# Substitutions in a minibinder against a Poribacteria protein

The target was a T9SS type A sorting domain-containing protein from Poribacteria bacterium.

Target sequence: MEIEPKGKKHVKLGEIKKNQLLQNFPNPFNPETWIPFQLAETADVTIRIHTANGLLVRTLSLGTMAAGVYSTQSQAAYWDGCNDKGESVSSGVYFYTIDTGDFSATRKMLIRK

Starting binder sequence: DEEEEEDEEDEFDRVLRRLLRILRRRLRRAEEEGGEEGKEEEEKLRTGIRILEALREHGEVEQSKDDFTYFLPGFARLAADQ

Predicted structure:
Amino acid sequence: MEIEPKGKKHVKLGEIKKNQLLQNFPNPFNPETWIPFQLAETADVTIRIHTANGLLVRTLSLGTMAAGVYSTQSQAAYWDGCNDKGESVSSGVYFYTIDTGDFSATRKMLIRK
Amino acid sequence: DEEEEEDEEDEFDRVLRRLLRILRRRLRRAEEEGGEEGKEEEEKLRTGIRILEALREHGEVEQSKDDFTYFLPGFARLAADQ
């Protein structure tokens, strides 16, 4: 085992057990939030954000990421509250979905301006 | 100040209940129409309902890639077609 800690992409022995999408923070938020997640294996990660009615708002293409926990502000996905054109979106409920190819999960979040 | 503010859980619940009502109505219609097209539509609608129920009760849902593909486009069509 073991090994080490050096700039690791956030894998600790015995801690990473599964892929998981985690609650964004802050929530509610204005105007920005961070979206934490865990990867059980290296994967190409995309997070998509939709309105409550299902309209795509923003796609966050994170690229290939190693197995690990991405839970701090420096590691988690970042959303500035803007759509793909850079326009601030309105208050309300949004869904965010992670897609790693073999794993997908959805959670809800609330913008309160 | 403030506020009580809206309760965030109340807002989530109202939105999710509305979406569930829409999908359940479509499911009844698909069941009444039947046929091969109806069966495919039924399966996708049941998946979407399961996803929304989980989001409403647990705040999250894990889904297969096929579930993801139907869930989101289905909502976009509902939003656009009214």

All structures and binding effects here were computed, not measured, and may be mistaken.

1. The binder substitution p.Ala76Arg, in helix 3, was predicted to be tolerated but brought no gain, so the parent sequence stayed unchanged. Alanine had only grazed the target's Asn53, Gly54 and Leu55. Arginine made a backbone hydrogen bond with Asn53 and lay against the other two, showing that added contacts need not improve a prediction.

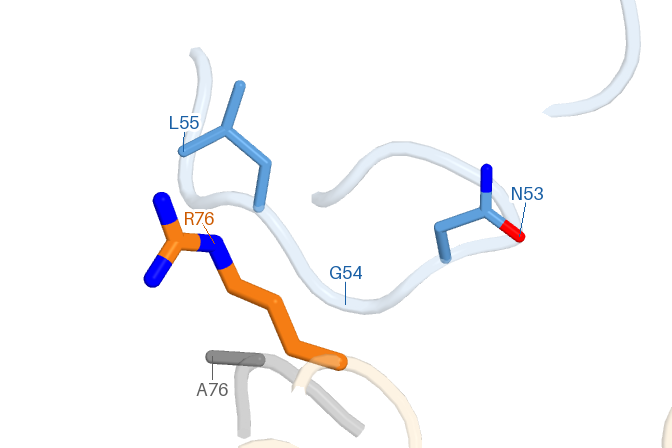
Binder p.Ala76Arg is shown with the old side chain in gray, the new one in orange, and target Asn53, Gly54 and Leu55 in blue. These views use one predicted model apiece and draw its polar contacts as dashes; the description keeps to bonds found in a majority of the models.

2. With p.Phe12Arg, in helix 1, predicted binding was weaker. Phenylalanine had rested on the target's strand residues Val93, Lys108, Met109 and Leu110, whereas this candidate could not be placed reliably. A charged group probably suited that largely nonpolar patch poorly.

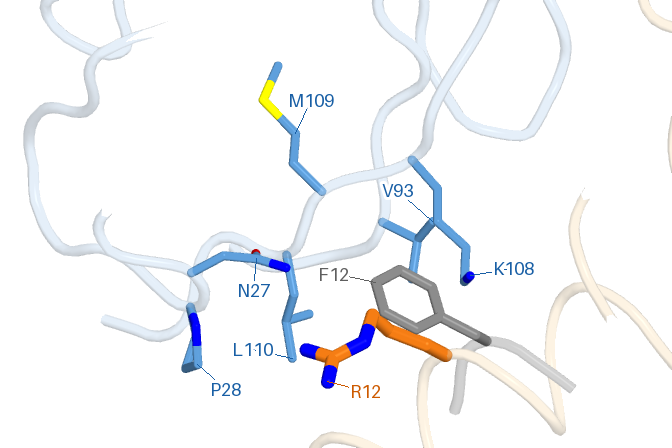
Binder p.Phe12Arg is shown with target Val93, Lys108, Met109 and Leu110.

3. The loop substitution p.Gln63His was predicted to stabilize the complex greatly, and this candidate became the parent sequence. Histidine kept glutamine's backbone hydrogen bond with target Ser104, its packing against Ser104 and Ala105, and its hydrogen bond to Thr106, giving up the other bond to Ser104. Elsewhere, binder Lys65 gained a salt bridge with target Asp99 and binder Phe68 met target His50, while binder Ala79 left target Asn53. The rigid ring may have helped seat the loop and neighboring helix.

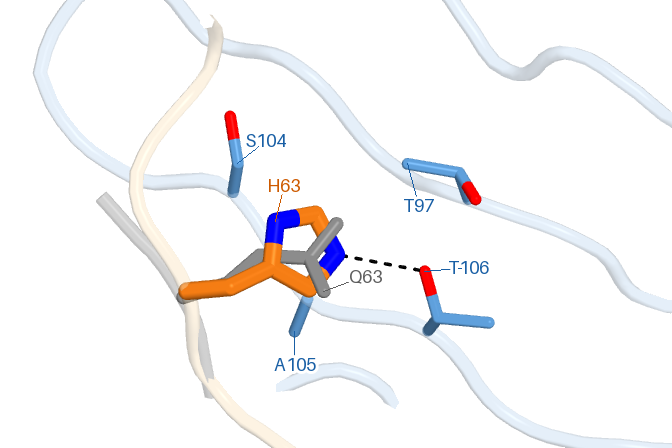
Binder p.Gln63His is shown with target Ser104, Ala105 and Thr106.

4. The calculation disfavored p.Leu72Val, in helix 3. Leucine had reached the target's His50 and Gly54, but valine made no lasting contact. Its shorter side chain probably could not span the gap, and its branching near the backbone is also less suited to a helix.

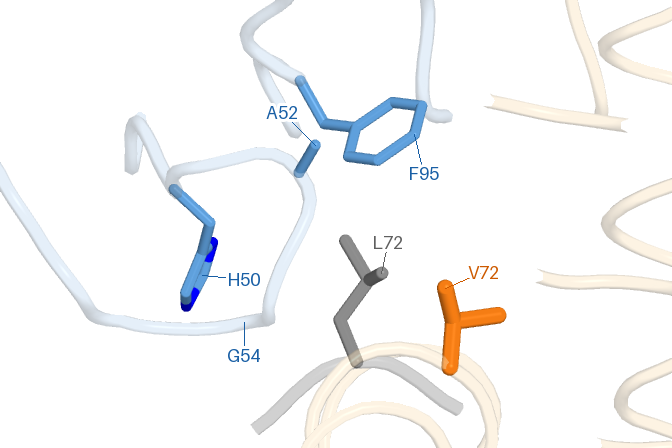
Binder p.Leu72Val is shown with target His50, Ala52, Gly54 and Phe95.

5. In the loop, p.Val61Lys was predicted to be severely damaging. The backbone hydrogen bond with target Thr106 survived, so the local contact did not explain the result. Farther away, binder Glu11 and Leu19 lost their packing against target Leu110 and Phe95, respectively, suggesting a shift in how helix 1 sat.

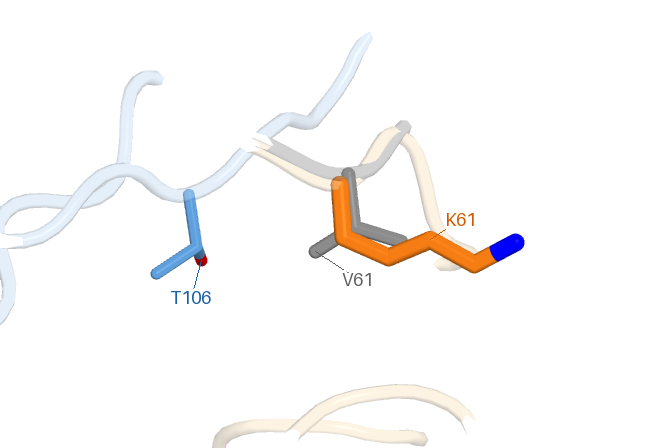
Binder p.Val61Lys is shown with target Thr106.

6. The modelled interaction got much weaker with p.Leu55Met/p.Glu62Asp/p.Phe68His/p.Pro73Lys. In the parent sequence, Leu55 in helix 2 had touched target Phe95, Thr106 and Arg107, and Glu62 in the loop had touched target Phe103. In helix 3, Phe68 had met target His50 and Thr97, while Pro73 had no regular partner. No dependable arrangement emerged for the candidate, and no single substitution could be blamed.

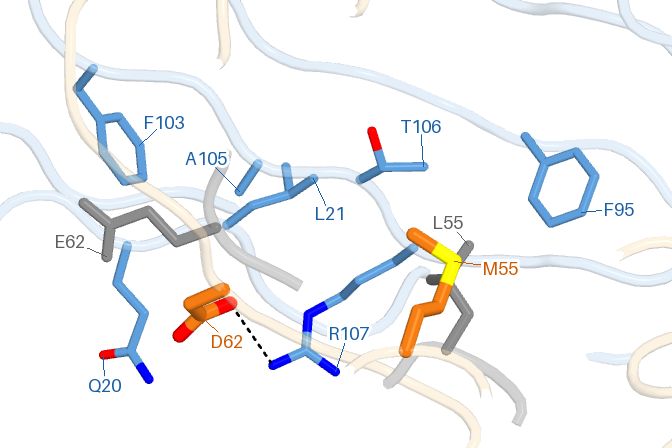
Binder p.Leu55Met/p.Glu62Asp is shown with target Phe95, Phe103, Thr106 and Arg107.

7. The combination p.Phe12Ile/p.Glu60Ile/p.Phe75Leu/p.Ala76Arg was predicted to be advantageous, and all four substitutions entered the parent sequence. Binder Ile12 still covered target Val93, Lys108 and Leu110, though no longer Met109. In the loop, Ile60 traded glutamate's salt bridge with target Arg107 for broader packing across Leu21, Ala105 and Arg107. Binder Leu75 kept the contact with target Asn53, which binder Arg76 only brushed. The wider nonpolar contact at position 60 was a plausible contributor, but it was never tested alone.

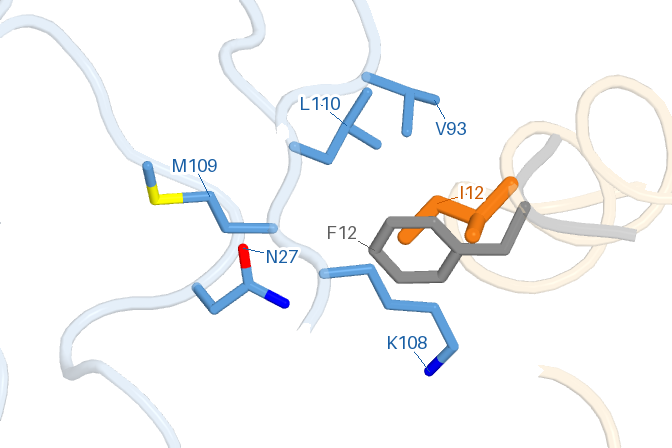
Binder p.Phe12Ile is shown with target Val93, Lys108, Met109 and Leu110.

8. Predicted binding was far weaker with p.Leu55Phe, in helix 2. Both side chains met target Phe95, Thr106 and Arg107. Meanwhile, binder Phe68 gained target Thr97, and binder Arg76 replaced Leu75 against target Asn53. These modest changes did not account for so large a loss, although the bulky ring may have fitted the site less well than leucine.

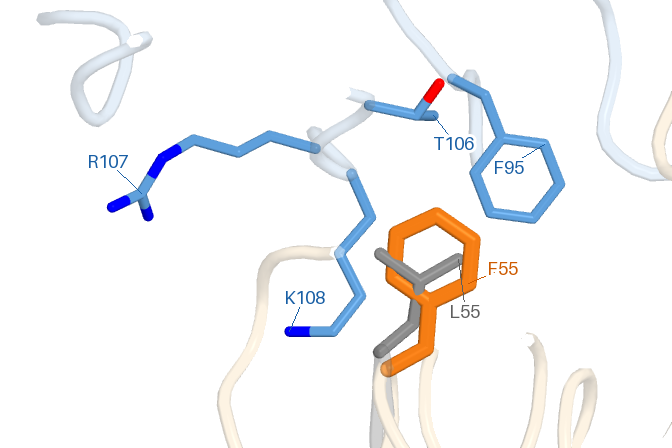
Binder p.Leu55Phe is shown with target Phe95, Thr106, Arg107 and Lys108.

9. The calculation strongly disfavored p.Ile12Gln/p.Gly59Asp/p.His63Tyr/p.Asp67His. Binder Ile12 had covered the patch around target Val93, and binder His63 had bonded to target Ser104 and Thr106. Gly59 in the binder's loop had made only glancing contact, and Asp67 in helix 3 none that persisted. The new structure was too uncertain to interpret. Polarity at position 12 or bulk at 63 could have been costly, but the effects were inseparable.

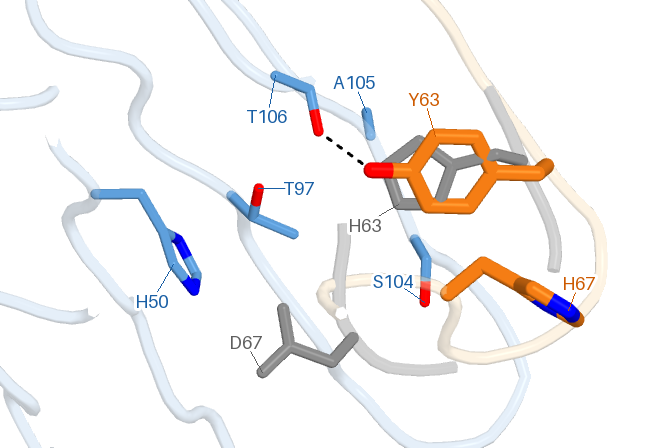
Binder p.His63Tyr/p.Asp67His is shown with target His50, Thr97, Ser104 and Thr106.

10. In helix 3, p.Phe68Asp was predicted to destabilize the complex. The aromatic ring had leaned on the target's His50 and Thr106, whereas aspartate scarcely reached its Thr97 and Ser104. A short, charged side chain probably could not replace the ring's broad contact with these strands.

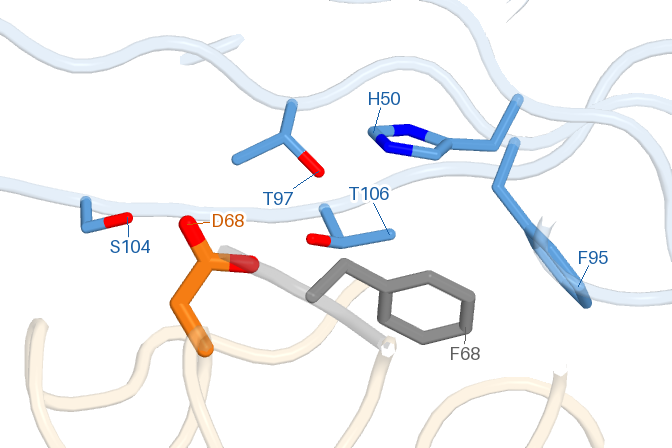
Binder p.Phe68Asp is shown with target His50, Thr97, Ser104 and Thr106.

11. With p.Glu11Arg/p.Glu62Met/p.Asp67Gln/p.Phe68Lys, the modelled interaction got far weaker. Glu11 in helix 1 had lain against target Leu110, and its replacement put a positive charge near target Arg112. Binder Met62 kept the contact with target Phe103, and binder Gln67 remained unengaged. Binder Lys68 exchanged the ring's contacts for a salt bridge with target Asp99 and packing against Ser104, while binder Lys65 left Asp99, among other shifts. Charge repulsion and loss of the ring were both plausible causes.

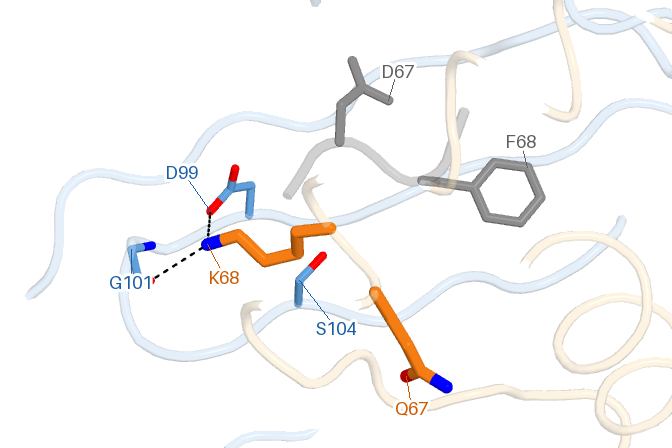
Binder p.Asp67Gln/p.Phe68Lys is shown with target Asp99, Gly101 and Ser104, with the old binder superimposed on the new pose.

12. On its own, the loop substitution p.Glu62Asp was predicted to be damaging. Glutamate had rested against target Phe103, which aspartate hardly reached. Binder Ser64 picked up contacts with target Phe103 and Ser104, but binder Lys65 and Phe68 lost packing against target Asp99 and Thr106, respectively. Since the charge was unchanged, side-chain length probably mattered.

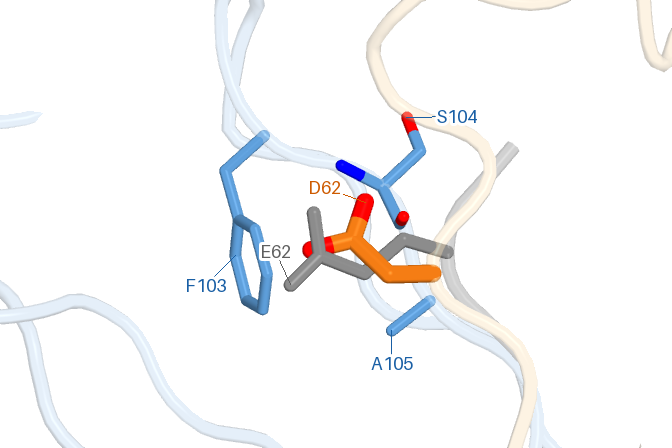
Binder p.Glu62Asp is shown with target Phe103, Ser104 and Ala105.

13. Predicted binding was stronger with p.Glu8Thr, in helix 1, and the substitution joined the parent sequence. Threonine preserved the packing against target Pro28 and Leu110 but gave up a salt bridge with Arg112, and binder Leu16 lost touch with target Lys108. These losses did not explain the gain. Binder Glu11 paired with target Arg112 in the resulting design, so a second acid nearby may have been dispensable.

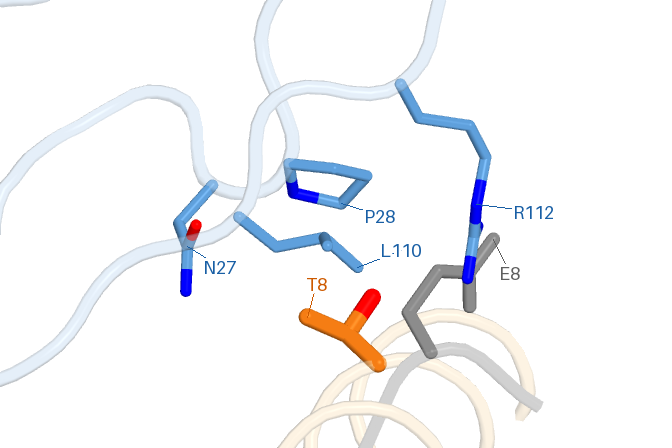
Binder p.Glu8Thr is shown with target Asn27, Pro28, Leu110 and Arg112.

14. The substitution p.Asp67Glu, in helix 3, left predicted binding about the same and was not carried forward. Neither acid made a persistent contact with the target, so the extra length probably had little to act on.

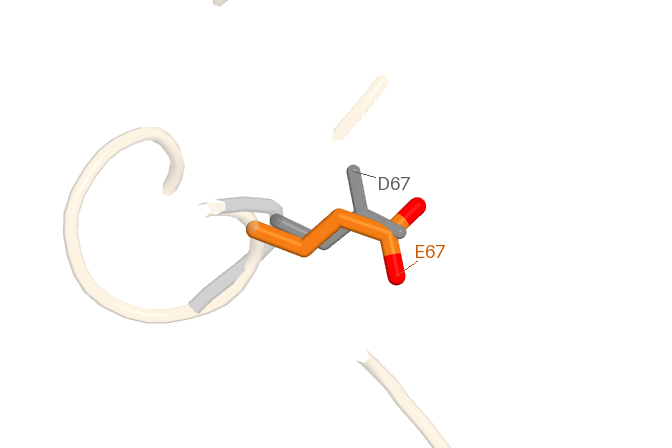
Binder p.Asp67Glu is shown with no target residue near enough to draw.

15. The candidate p.Glu11Asp/p.Leu16Ala/p.Leu72Ala/p.Leu78Phe was predicted to destabilize the complex greatly. In helix 1, Asp11 lost glutamate's salt bridge with target Arg112 and its packing against Leu110, while Ala16 no longer reached target Phe95. In helix 3, Ala72 kept target Gly54 but lost His50, and Phe78 lacked even leucine's faint contact with target Asn53. Shortening three interface side chains together probably loosened the fit, though their separate costs were unknown.

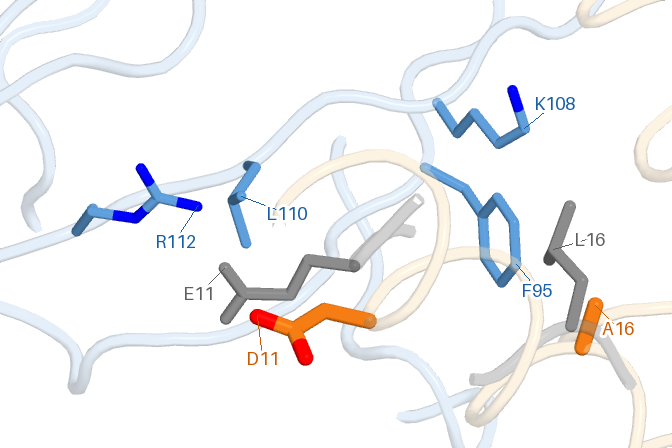
Binder p.Glu11Asp/p.Leu16Ala is shown with target Phe95, Lys108, Leu110 and Arg112.

16. In helix 1, p.Val15Tyr was disfavored by the calculation. Tyrosine retained valine's contact with target Val93, added packing against Ala52 and hydrogen-bonded to Asn53, while binder Leu16 regained target Lys108. The contacts alone did not explain the loss, but accommodating the larger ring may have carried a cost.

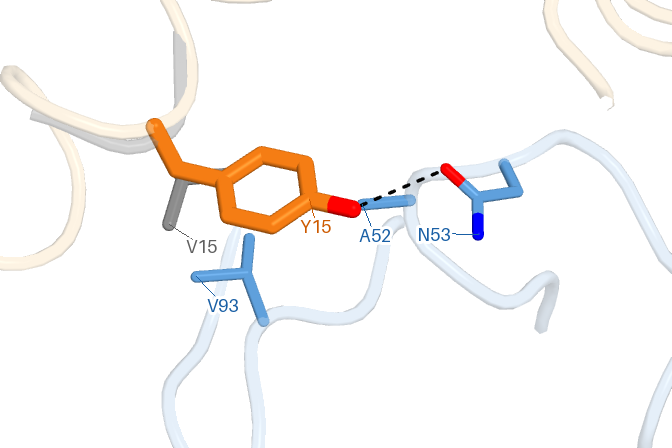
Binder p.Val15Tyr is shown with target Ala52, Asn53 and Val93.

The best design overall was candidate 13, with far stronger predicted binding than the starting binder. It carried p.Glu8Thr/p.Phe12Ile/p.Glu60Ile/p.Gln63His/p.Phe75Leu/p.Ala76Arg, and its interface was modelled with confidence.

Final binder sequence: DEEEEEDTEDEIDRVLRRLLRILRRRLRRAEEEGGEEGKEEEEKLRTGIRILEALREHGIVEHSKDDFTYFLPGLRRLAADQ

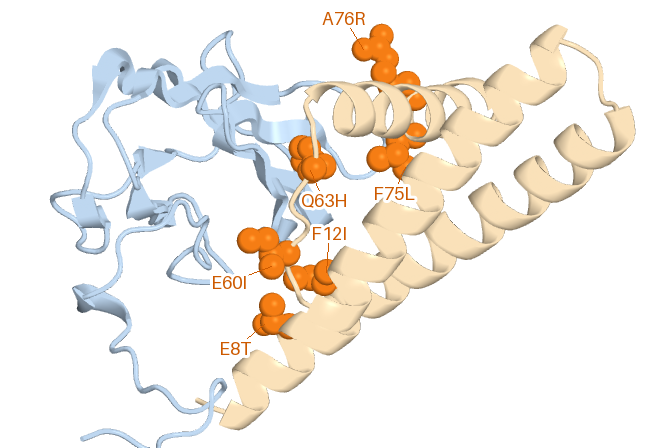
The whole final complex is shown with the target in pale blue, the binder in pale orange and the side chains that differ from the start as orange spheres.

The predictions favored a binder that covered the target's strands with well-fitted nonpolar side chains. Binder Ile12 and Val15 met target Val93, binder Leu16, Leu52, Leu55, Phe71 and Leu75 surrounded target Phe95, and binder Phe68 and Leu72 covered target His50. In helix 1, the calculation preferred threonine to glutamate at position 8, with Glu11 facing target Arg112.

In the binder's loop, the favored arrangement paired the backbones of Val61 and His63 with target Thr106 and Ser104. Histidine at 63 gave the largest predicted gain from a single substitution, and position 62 appeared to need enough length to reach target Phe103. Isoleucine at 60 was favored only as part of a group.

The predictions argued against arginine at binder position 12, lysine at 61 and aspartate at 68, against shorter side chains at 62 and 72, and against the aromatic replacements tried at 15 and 55. Suitable size and polarity appeared to matter more than additional contacts.